# Side-chain substitutions in a minibinder for a cupin domain protein

The target is (S)-ureidoglycine aminohydrolase cupin domain-containing protein.

Target sequence: MEVKIEKPTPEKLKELSVEKWPIWEKEVSEFDWYYDTNETCYILEGKVEVTTEDGKKYVIEKGDLVTFPKGLRCRWKVLEPVRKHYNLF

Starting binder sequence: SKELYYQYLQDLLVYLMKVEYEYREQLNAIAEEIDKIEKDDAENGASKASKREVRRLQREYRRIAKPYDFYIREWFRTQRDIREFEANQ

Predicted complex (target, then binder):
């Protein structure tokens, strides 16, 4: 299972209607996370390091469009307070 | 009207995703705490106190998981209703 990270065009963000997705915020912290659904999120603010069970590390920051697959177990390390849109599917 | 119905479904979907995320945060936090205790028990031996705490956390998890299961089913239903609406336009 892999985390997909991309820098989306404004056209892609509009096509996905990202502005209609709910907002989630999190202060500097560190926690485990399990994805029981697929999730795509768009990072509005912050910086996060996500470490998956296989030891891969992903740096996620402002402007990233990120997809987490259903079934993924990981650890989030919030380095700068994060604010993001998220969509579950 | 068809427009009001569609807007209702979209608003409902956003609400259900927010509710799901709040439950997911709670369930993940409880699972993390159980994992920490069980790992410590595996390394250092379980006690009556550690087993009691795991059982307490497991009960709390089940208490939260029941309404969570309901909201997940509503989320799936709402997604299906949106897809059916869009397919008929």
């Amino acid at each position: 299972m892999e985390v997909k990270i991309e820098k989306p065009t404004p056209e892609k963000l509009k096509e996905l209607s990202v502005e209609k997705w709910p907002i989630w915020e999190k202060e500097v912290s560190e926690f485990d996370w399990y994805y029981d659904t697929n999730e795509t999120c768009y990072i509005l603010e912050g910086k996060v390091e996500v470490t998956t069970e296989d030891g891969k590390k992903y740096v996620i920051e402002k402007g990233d469009l990120v997809t987490f697959p259903k079934g993924l177990r990981c650890r989030w390390k919030v380095l700068e307070p994060v604010r993001k849109h998220y969509n579950l599917f | 009207s068809k427009e009001l119905y569609y807007q209702y479904l979209q608003d409902l979907l956003v609400y259900l995703m927010k509710v799901e995320y709040e439950y997911r945060e709670q369930l993940n936090a409880i699972a993390e705490e159980i994992d920490k205790i069980e790992k410590d028990d595996a390394e250092n031996g379980a006690s009556k106190a550690s087993k009691r705490e795991v059982r307490r956390l497991q009960r709390e998890y089940r208490r939260i998981a029941k309404p969570y299961d309901f909201y997940i089913r509503e989320w799936f239903r709402t997604q299906r209703d949106i897809r059916e609406f869009e397919a008929n336009q």

All structures and outcomes described here are computed predictions that await experimental verification.

1. The mutation p.Lys18Val replaces a lysine in the binder's first helix that rests against target Pro22. The predicted verdict is strongly destabilizing for binding, and the starting design remains the incumbent. The variant cannot be placed reliably on the target. Short, β-branched valine may reach the proline poorly or disfavor the helix.

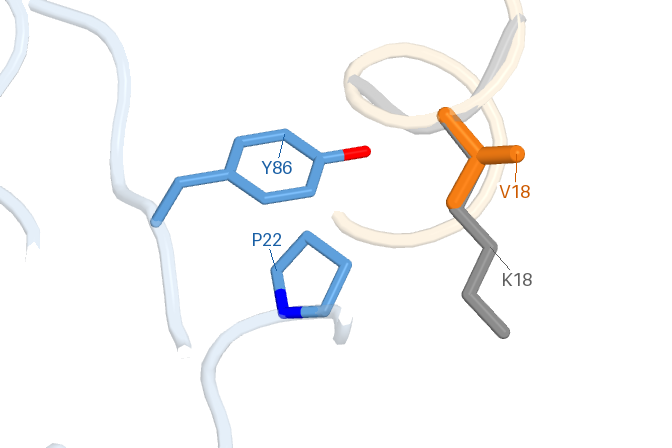
Mutation p.Lys18Val is overlaid on the earlier pose, with the old side chain gray, the new one orange, and target Pro22 and Tyr86 blue. Dashes in these pictures mark polar contacts in a single prediction; the text follows the consensus of the predictions, so the two can differ.

2. In p.Tyr21Glu, glutamate replaces a first-helix tyrosine that nestles among target Trp24, Trp33, Tyr86 and Leu88 and hydrogen-bonds to target Glu39 and Lys84. The takeaway is that predicted binding deteriorates sharply. No convincing complex emerges, plausibly because the aromatic packing is lost and a negative charge faces Glu39.

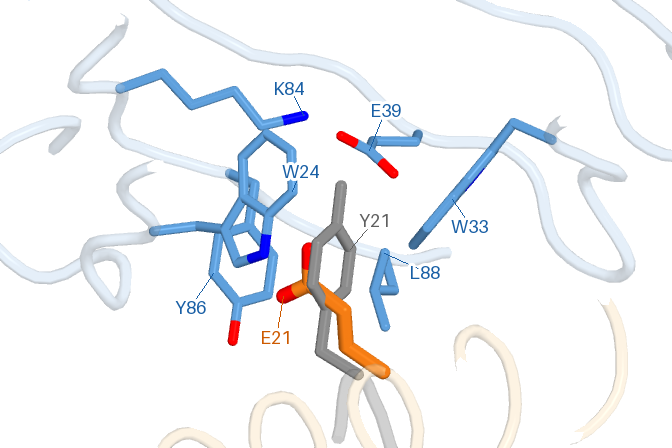
Mutation p.Tyr21Glu is overlaid among target Trp24, Trp33, Glu39 and Lys84.

3. Variant p.Asn28Lys + p.Tyr68Arg + p.Gln79Val alters both helices. Binder Asn28 lies against target Trp33, while on the second helix Tyr68 hydrogen-bonds to target Asp36 and Gln79 grazes target Leu88 and Phe89. Introducing these mutations greatly lowers predicted affinity. The binding mode is uncertain, and no single mutation can be blamed.

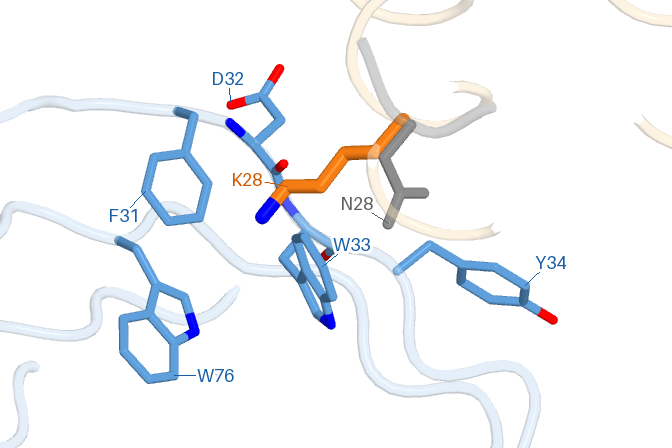
Mutation p.Asn28Lys is overlaid beside target Trp33 and Tyr34.

4. The mutation p.Arg24Phe replaces a first-helix arginine that lies on target Trp33, forms salt bridges with Asp36 and Glu39, and hydrogen-bonds to Thr37. The computed verdict is strongly destabilizing, with no dependable pose. Phenylalanine could cover the tryptophan, but this acidic patch probably needs a positive charge.

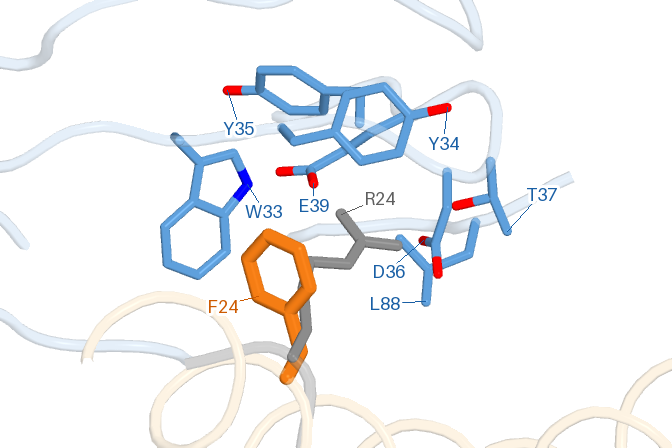
Mutation p.Arg24Phe is overlaid near target Trp33, Asp36 and Glu39.

5. Variant p.Glu32Lys reverses a first-helix charge. The glutamate pairs with target Arg75 and hydrogen-bonds to the backbone of target Asp32, close to that residue's carboxylate. Modelled binding deteriorates severely, leaving no credible arrangement. Pairing with Arg75 may matter more than relieving repulsion from Asp32.

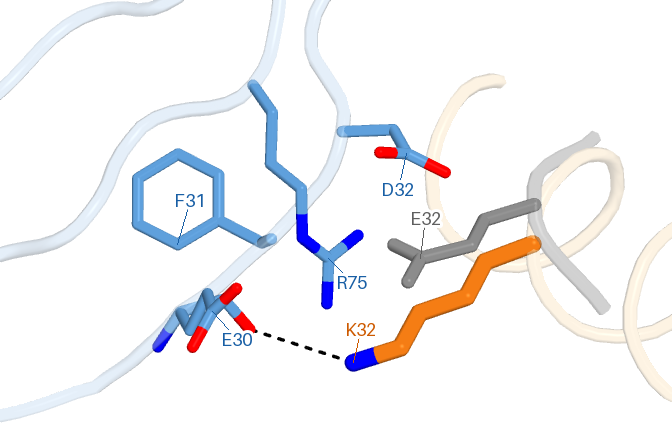
Mutation p.Glu32Lys is shown with target Asp32 and Arg75.

6. In p.Val14Met, a first-helix valine touching target Pro22 gives way to a longer side chain. Introducing methionine greatly lowers expected affinity. The complex is poorly defined, and the original contact does not explain so large a loss.

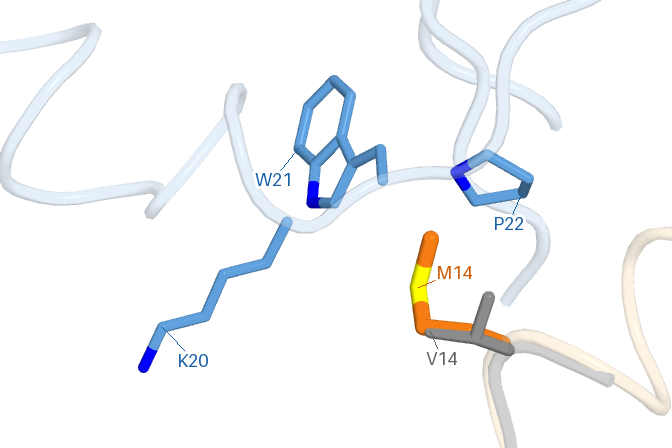
Mutation p.Val14Met is overlaid near target Lys20, Trp21 and Pro22.

7. The mutation p.Tyr21Phe keeps the aromatic ring but removes the hydroxyl that bonds to target Glu39 and Lys84. The predicted verdict is strongly destabilizing. No reliable pose remains, which suggests that the ring needs those hydrogen bonds to anchor it.

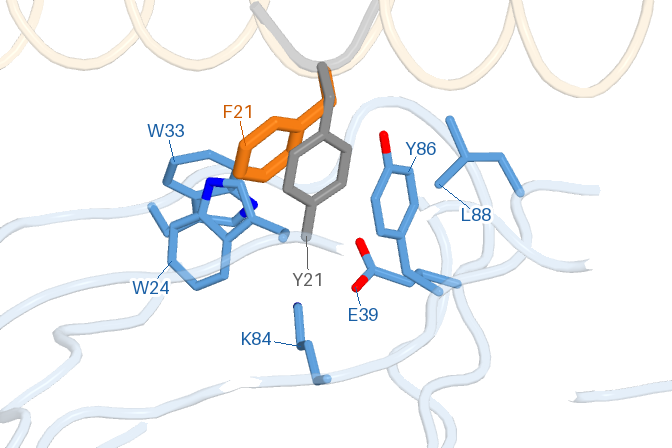
Mutation p.Tyr21Phe is overlaid beside target Glu39, Lys84 and Tyr86.

8. Variant p.Gln79Ser shortens the glutamine that brushes target Leu88 and Phe89. The takeaway is that computed binding deteriorates greatly. The binder's placement becomes uncertain, a result that such marginal contacts do not account for.

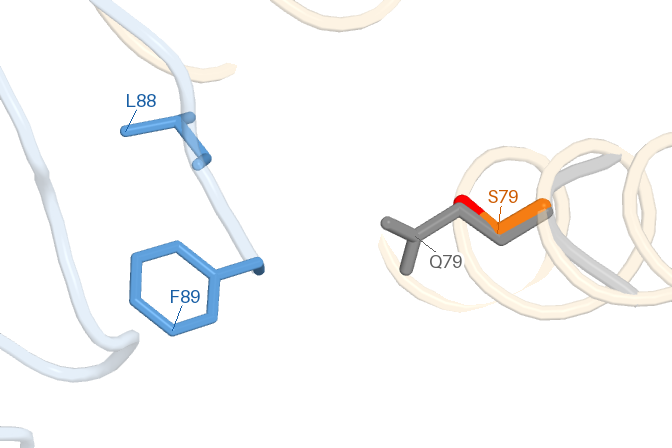
Mutation p.Gln79Ser is overlaid near target Leu88 and Phe89.

9. In p.Glu25His, histidine replaces a first-helix glutamate that pairs with target Lys26, hydrogen-bonds to target Trp24 and touches Trp33. Introducing it sharply lowers predicted affinity, and no trustworthy complex results. Being mostly uncharged, histidine probably cannot replace the salt bridge.

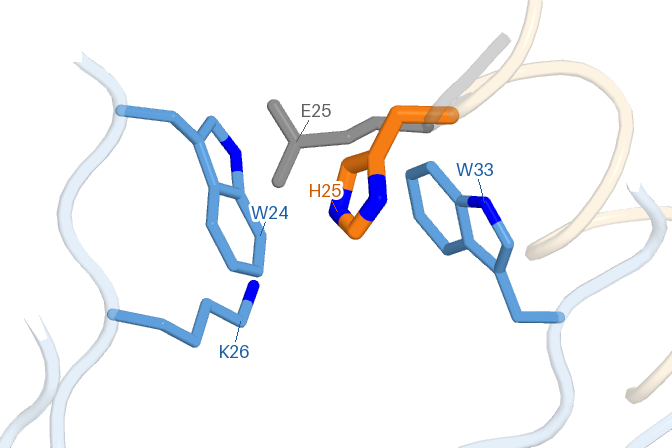
Mutation p.Glu25His is overlaid among target Trp24, Lys26 and Trp33.

10. Variant p.Arg24Glu + p.Glu25His + p.Glu32Lys changes the respective partners of the target's Asp36 and Glu39 patch, Lys26 and Arg75. The modelled verdict is strongly destabilizing, without a settled pose. Both charge reversals would set like charges together, although their separate costs are unknown here.

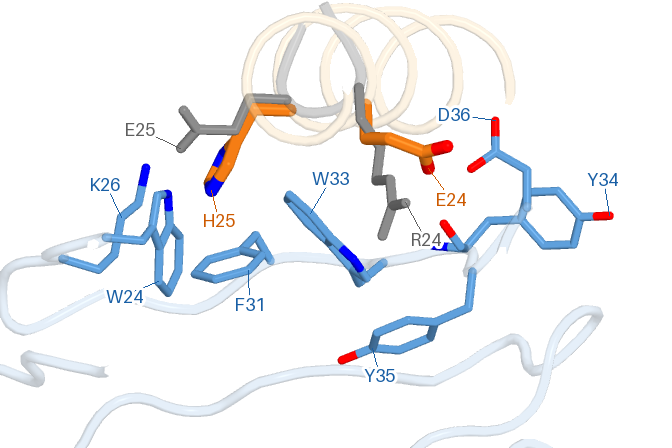
Mutations p.Arg24Glu + p.Glu25His are overlaid near target Lys26, Trp33 and Asp36.

11. Variant p.Lys18Arg + p.Glu32Leu + p.Tyr68Trp replaces residues that contact target Pro22, Arg75 and Asp36, respectively. Introducing the set greatly lowers expected affinity, so the starting design is still the incumbent. New contacts cannot be assigned, but losing the salt bridge to Arg75 may contribute.

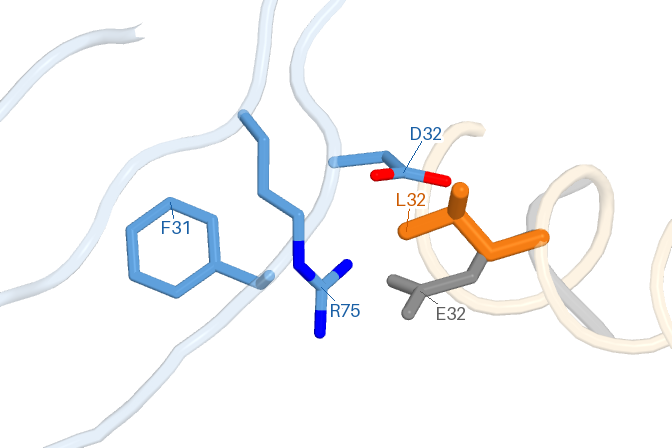
Mutation p.Glu32Leu is overlaid beside target Phe31, Asp32 and Arg75.

12. The mutation p.Trp75Met replaces a second-helix tryptophan lying against target Thr37, Leu88 and Phe89. The predicted verdict is strongly stabilizing, and this variant becomes the incumbent. Methionine retains only the Leu88 contact, but binder Ile72 and Phe76 now reach target Thr37, and binder Gln79 hydrogen-bonds to the backbone of Leu88. Binder Met17 loses its backbone hydrogen bond to target Tyr86. The slimmer, flexible side chain probably lets the second helix settle closer.

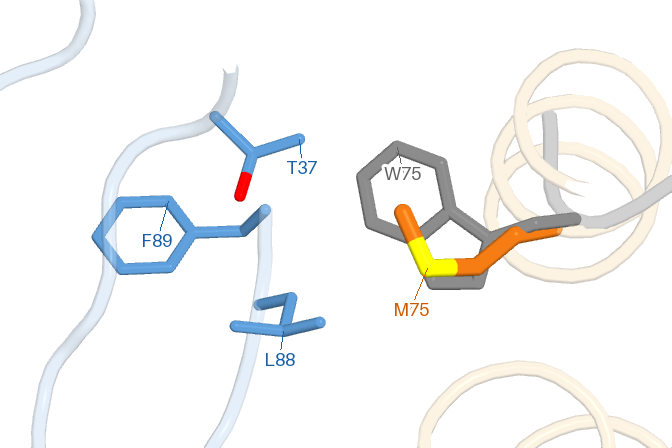
Mutation p.Trp75Met is shown with target Thr37, Leu88 and Phe89.

13. Variant p.Glu25His + p.Glu32Gln + p.Gln58Glu replaces the partners of target Lys26 and Arg75, along with a second-helix glutamine lacking any persistent target contact. Predicted binding deteriorates sharply. Binder His25 and Gln32 preserve the hydrogen bonds to target Trp24 and Asp32, but both salt bridges vanish, as does the bond from binder Asn28 to the backbone of target Tyr34. Hydrogen bonding alone appears a poor substitute for charge pairing.

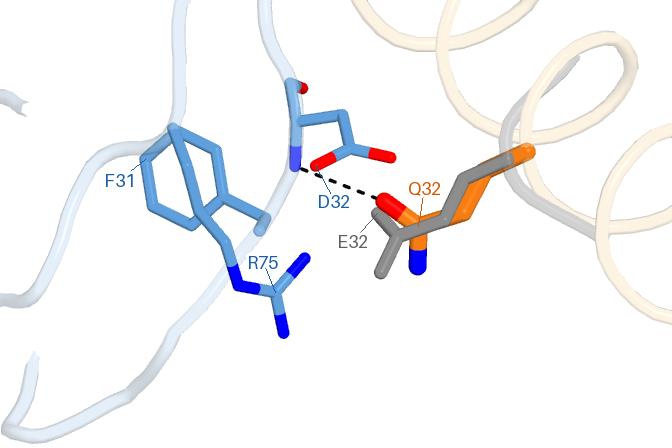
Mutation p.Glu32Gln is shown with target Phe31, Asp32 and Arg75.

14. Variant p.Gln10Lys + p.Arg24Val + p.Glu25Asp alters the first helix. In the incumbent, Gln10 skims target Lys20, Arg24 engages target Trp33, Tyr34 and Asp36, and Glu25 pairs with target Lys26. Introducing these mutations greatly lowers computed affinity and leaves the pose unresolved. Valine's lack of charge and aspartate's shorter reach may both contribute.

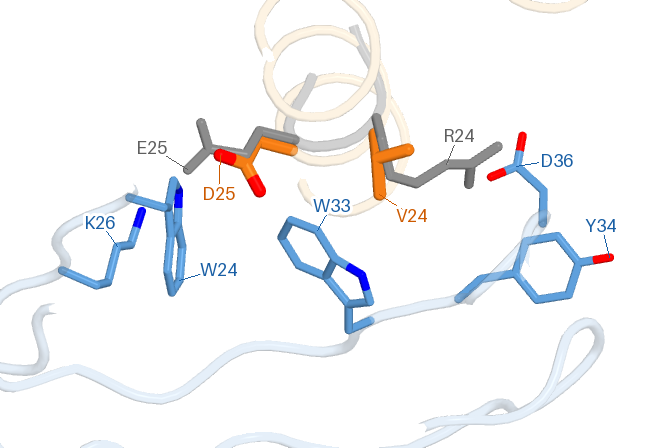
Mutations p.Arg24Val + p.Glu25Asp are overlaid near target Lys26, Trp33 and Asp36.

15. Variant p.Glu20Val + p.Tyr68His + p.Ile72Lys changes the surroundings of target Asp36. Binder Glu20 sits near that carboxylate while touching target Leu88, binder Tyr68 hydrogen-bonds to Asp36, and binder Ile72 touches target Thr37. The predicted verdict is stabilizing, and all three mutations join the incumbent. Val20 keeps the Leu88 contact, His68 keeps the hydrogen bond, and Lys72 adds a salt bridge to Asp36 while still touching Thr37. Binder Met17 gains contact with target Tyr86, whereas binder Val14 leaves target Pro22. Better charge complementarity is the likely cause, though no mutation is tested alone.

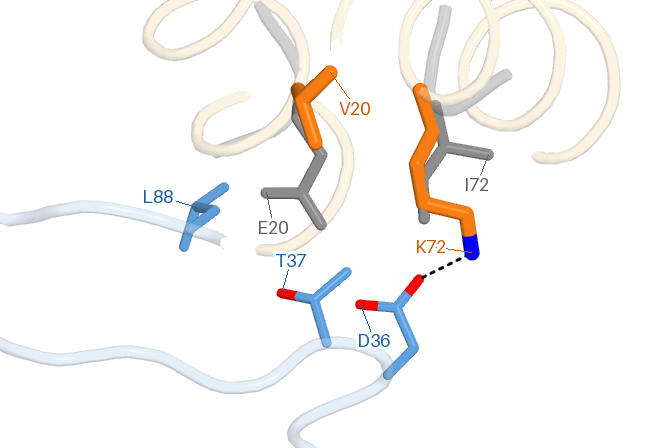
Mutations p.Ile72Lys + p.Glu20Val are shown with target Asp36, Thr37 and Leu88.

16. Variant p.Met17Gln + p.Lys18Gln + p.Arg24Lys replaces a methionine spanning target Pro22, Tyr86, Asn87 and Leu88, the lysine on target Pro22, and the arginine paired with target Asp36. The takeaway is that modelled binding holds roughly steady, and the incumbent stays. Both glutamines touch Pro22, and binder Lys24 keeps the salt bridge. Binder Gln17 hydrogen-bonds along the target strand from Tyr86 to Leu88, perhaps offsetting its reduced packing.

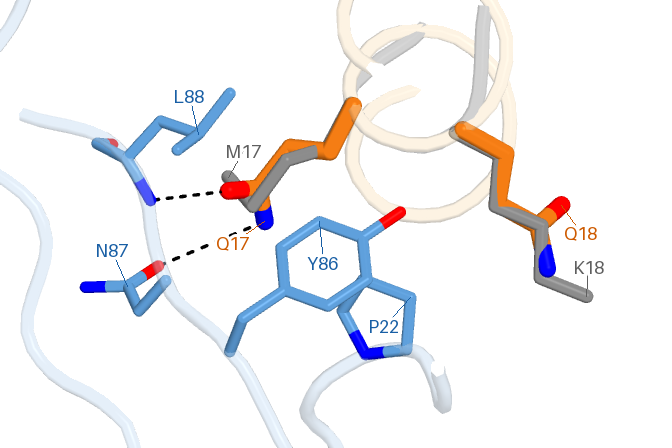
Mutations p.Met17Gln + p.Lys18Gln are shown with target Pro22, Tyr86, Asn87 and Leu88.

17. Variant p.Met17Leu + p.Arg24Trp + p.Gln79Trp replaces the same methionine and arginine, plus the glutamine bonded to the backbone of target Leu88. Introducing these mutations greatly lowers predicted affinity. The new residues touch only target Leu88, Trp33 and Phe89, respectively, and binder Val20, His68 and Lys72 also lose contacts. The bulky rings may displace the helices as well as removing polar interactions.

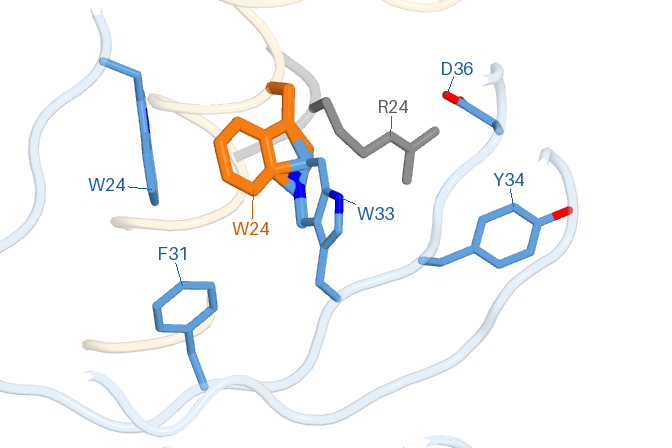
Mutation p.Arg24Trp is shown with target Trp33, Tyr34 and Asp36.

18. Variant p.Lys18Glu + p.Arg24Lys + p.Lys72Leu changes the lysine on target Pro22 and both salt-bridge partners of target Asp36. The computed verdict is approximately neutral, and the incumbent is retained. Binder Glu18 still touches Pro22, Lys24 still pairs with Asp36, and Leu72 keeps only its contact with target Thr37. Positive charge thus seems dispensable at binder positions 18 and 72, unless the mutations compensate for one another.

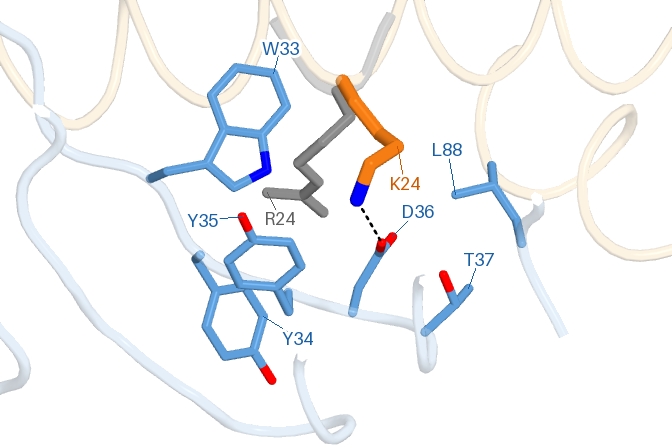
Mutation p.Arg24Lys is shown with target Trp33, Tyr34 and Asp36.

The best design overall is variant 15, which carries p.Glu20Val + p.Tyr68His + p.Ile72Lys + p.Trp75Met and is predicted to bind far better than the starting design.

Final binder sequence: SKELYYQYLQDLLVYLMKVVYEYREQLNAIAEEIDKIEKDDAENGASKASKREVRRLQREYRRIAKPHDFYKREMFRTQRDIREFEANQ

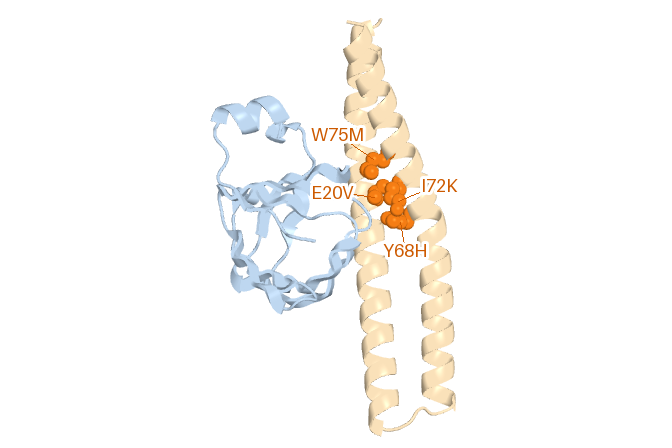
The final complex is shown with the target pale blue, the binder pale orange, and side chains that differ from the start as orange spheres.

The predictions favor a first helix that combines aromatic packing with matched charges across the target's strands. Binder position 21 needs tyrosine, with its ring among the target's aromatic residues and its hydroxyl at target Glu39 and Lys84. Position 24 favors arginine or lysine facing target Asp36, and positions 25 and 32 favor glutamates facing target Lys26 and Arg75. Near target Pro22, the combinations tried tolerate methionine or glutamine at binder position 17 and long side chains of differing charge at 18.

On the second helix, the predictions favor flexible methionine over tryptophan at 75, and glutamine at 79 to reach the backbone of target Leu88. Around target Asp36 they prefer, as a group, a small nonpolar residue at binder position 20, a hydrogen-bond donor at 68 and lysine at 72, although that last charge appears optional. They disfavor removing or reversing the charges at binder positions 24, 25 and 32, losing the hydroxyl at 21, and shortening 79. In the starting background, they also disfavor methionine at 14 and valine at 18.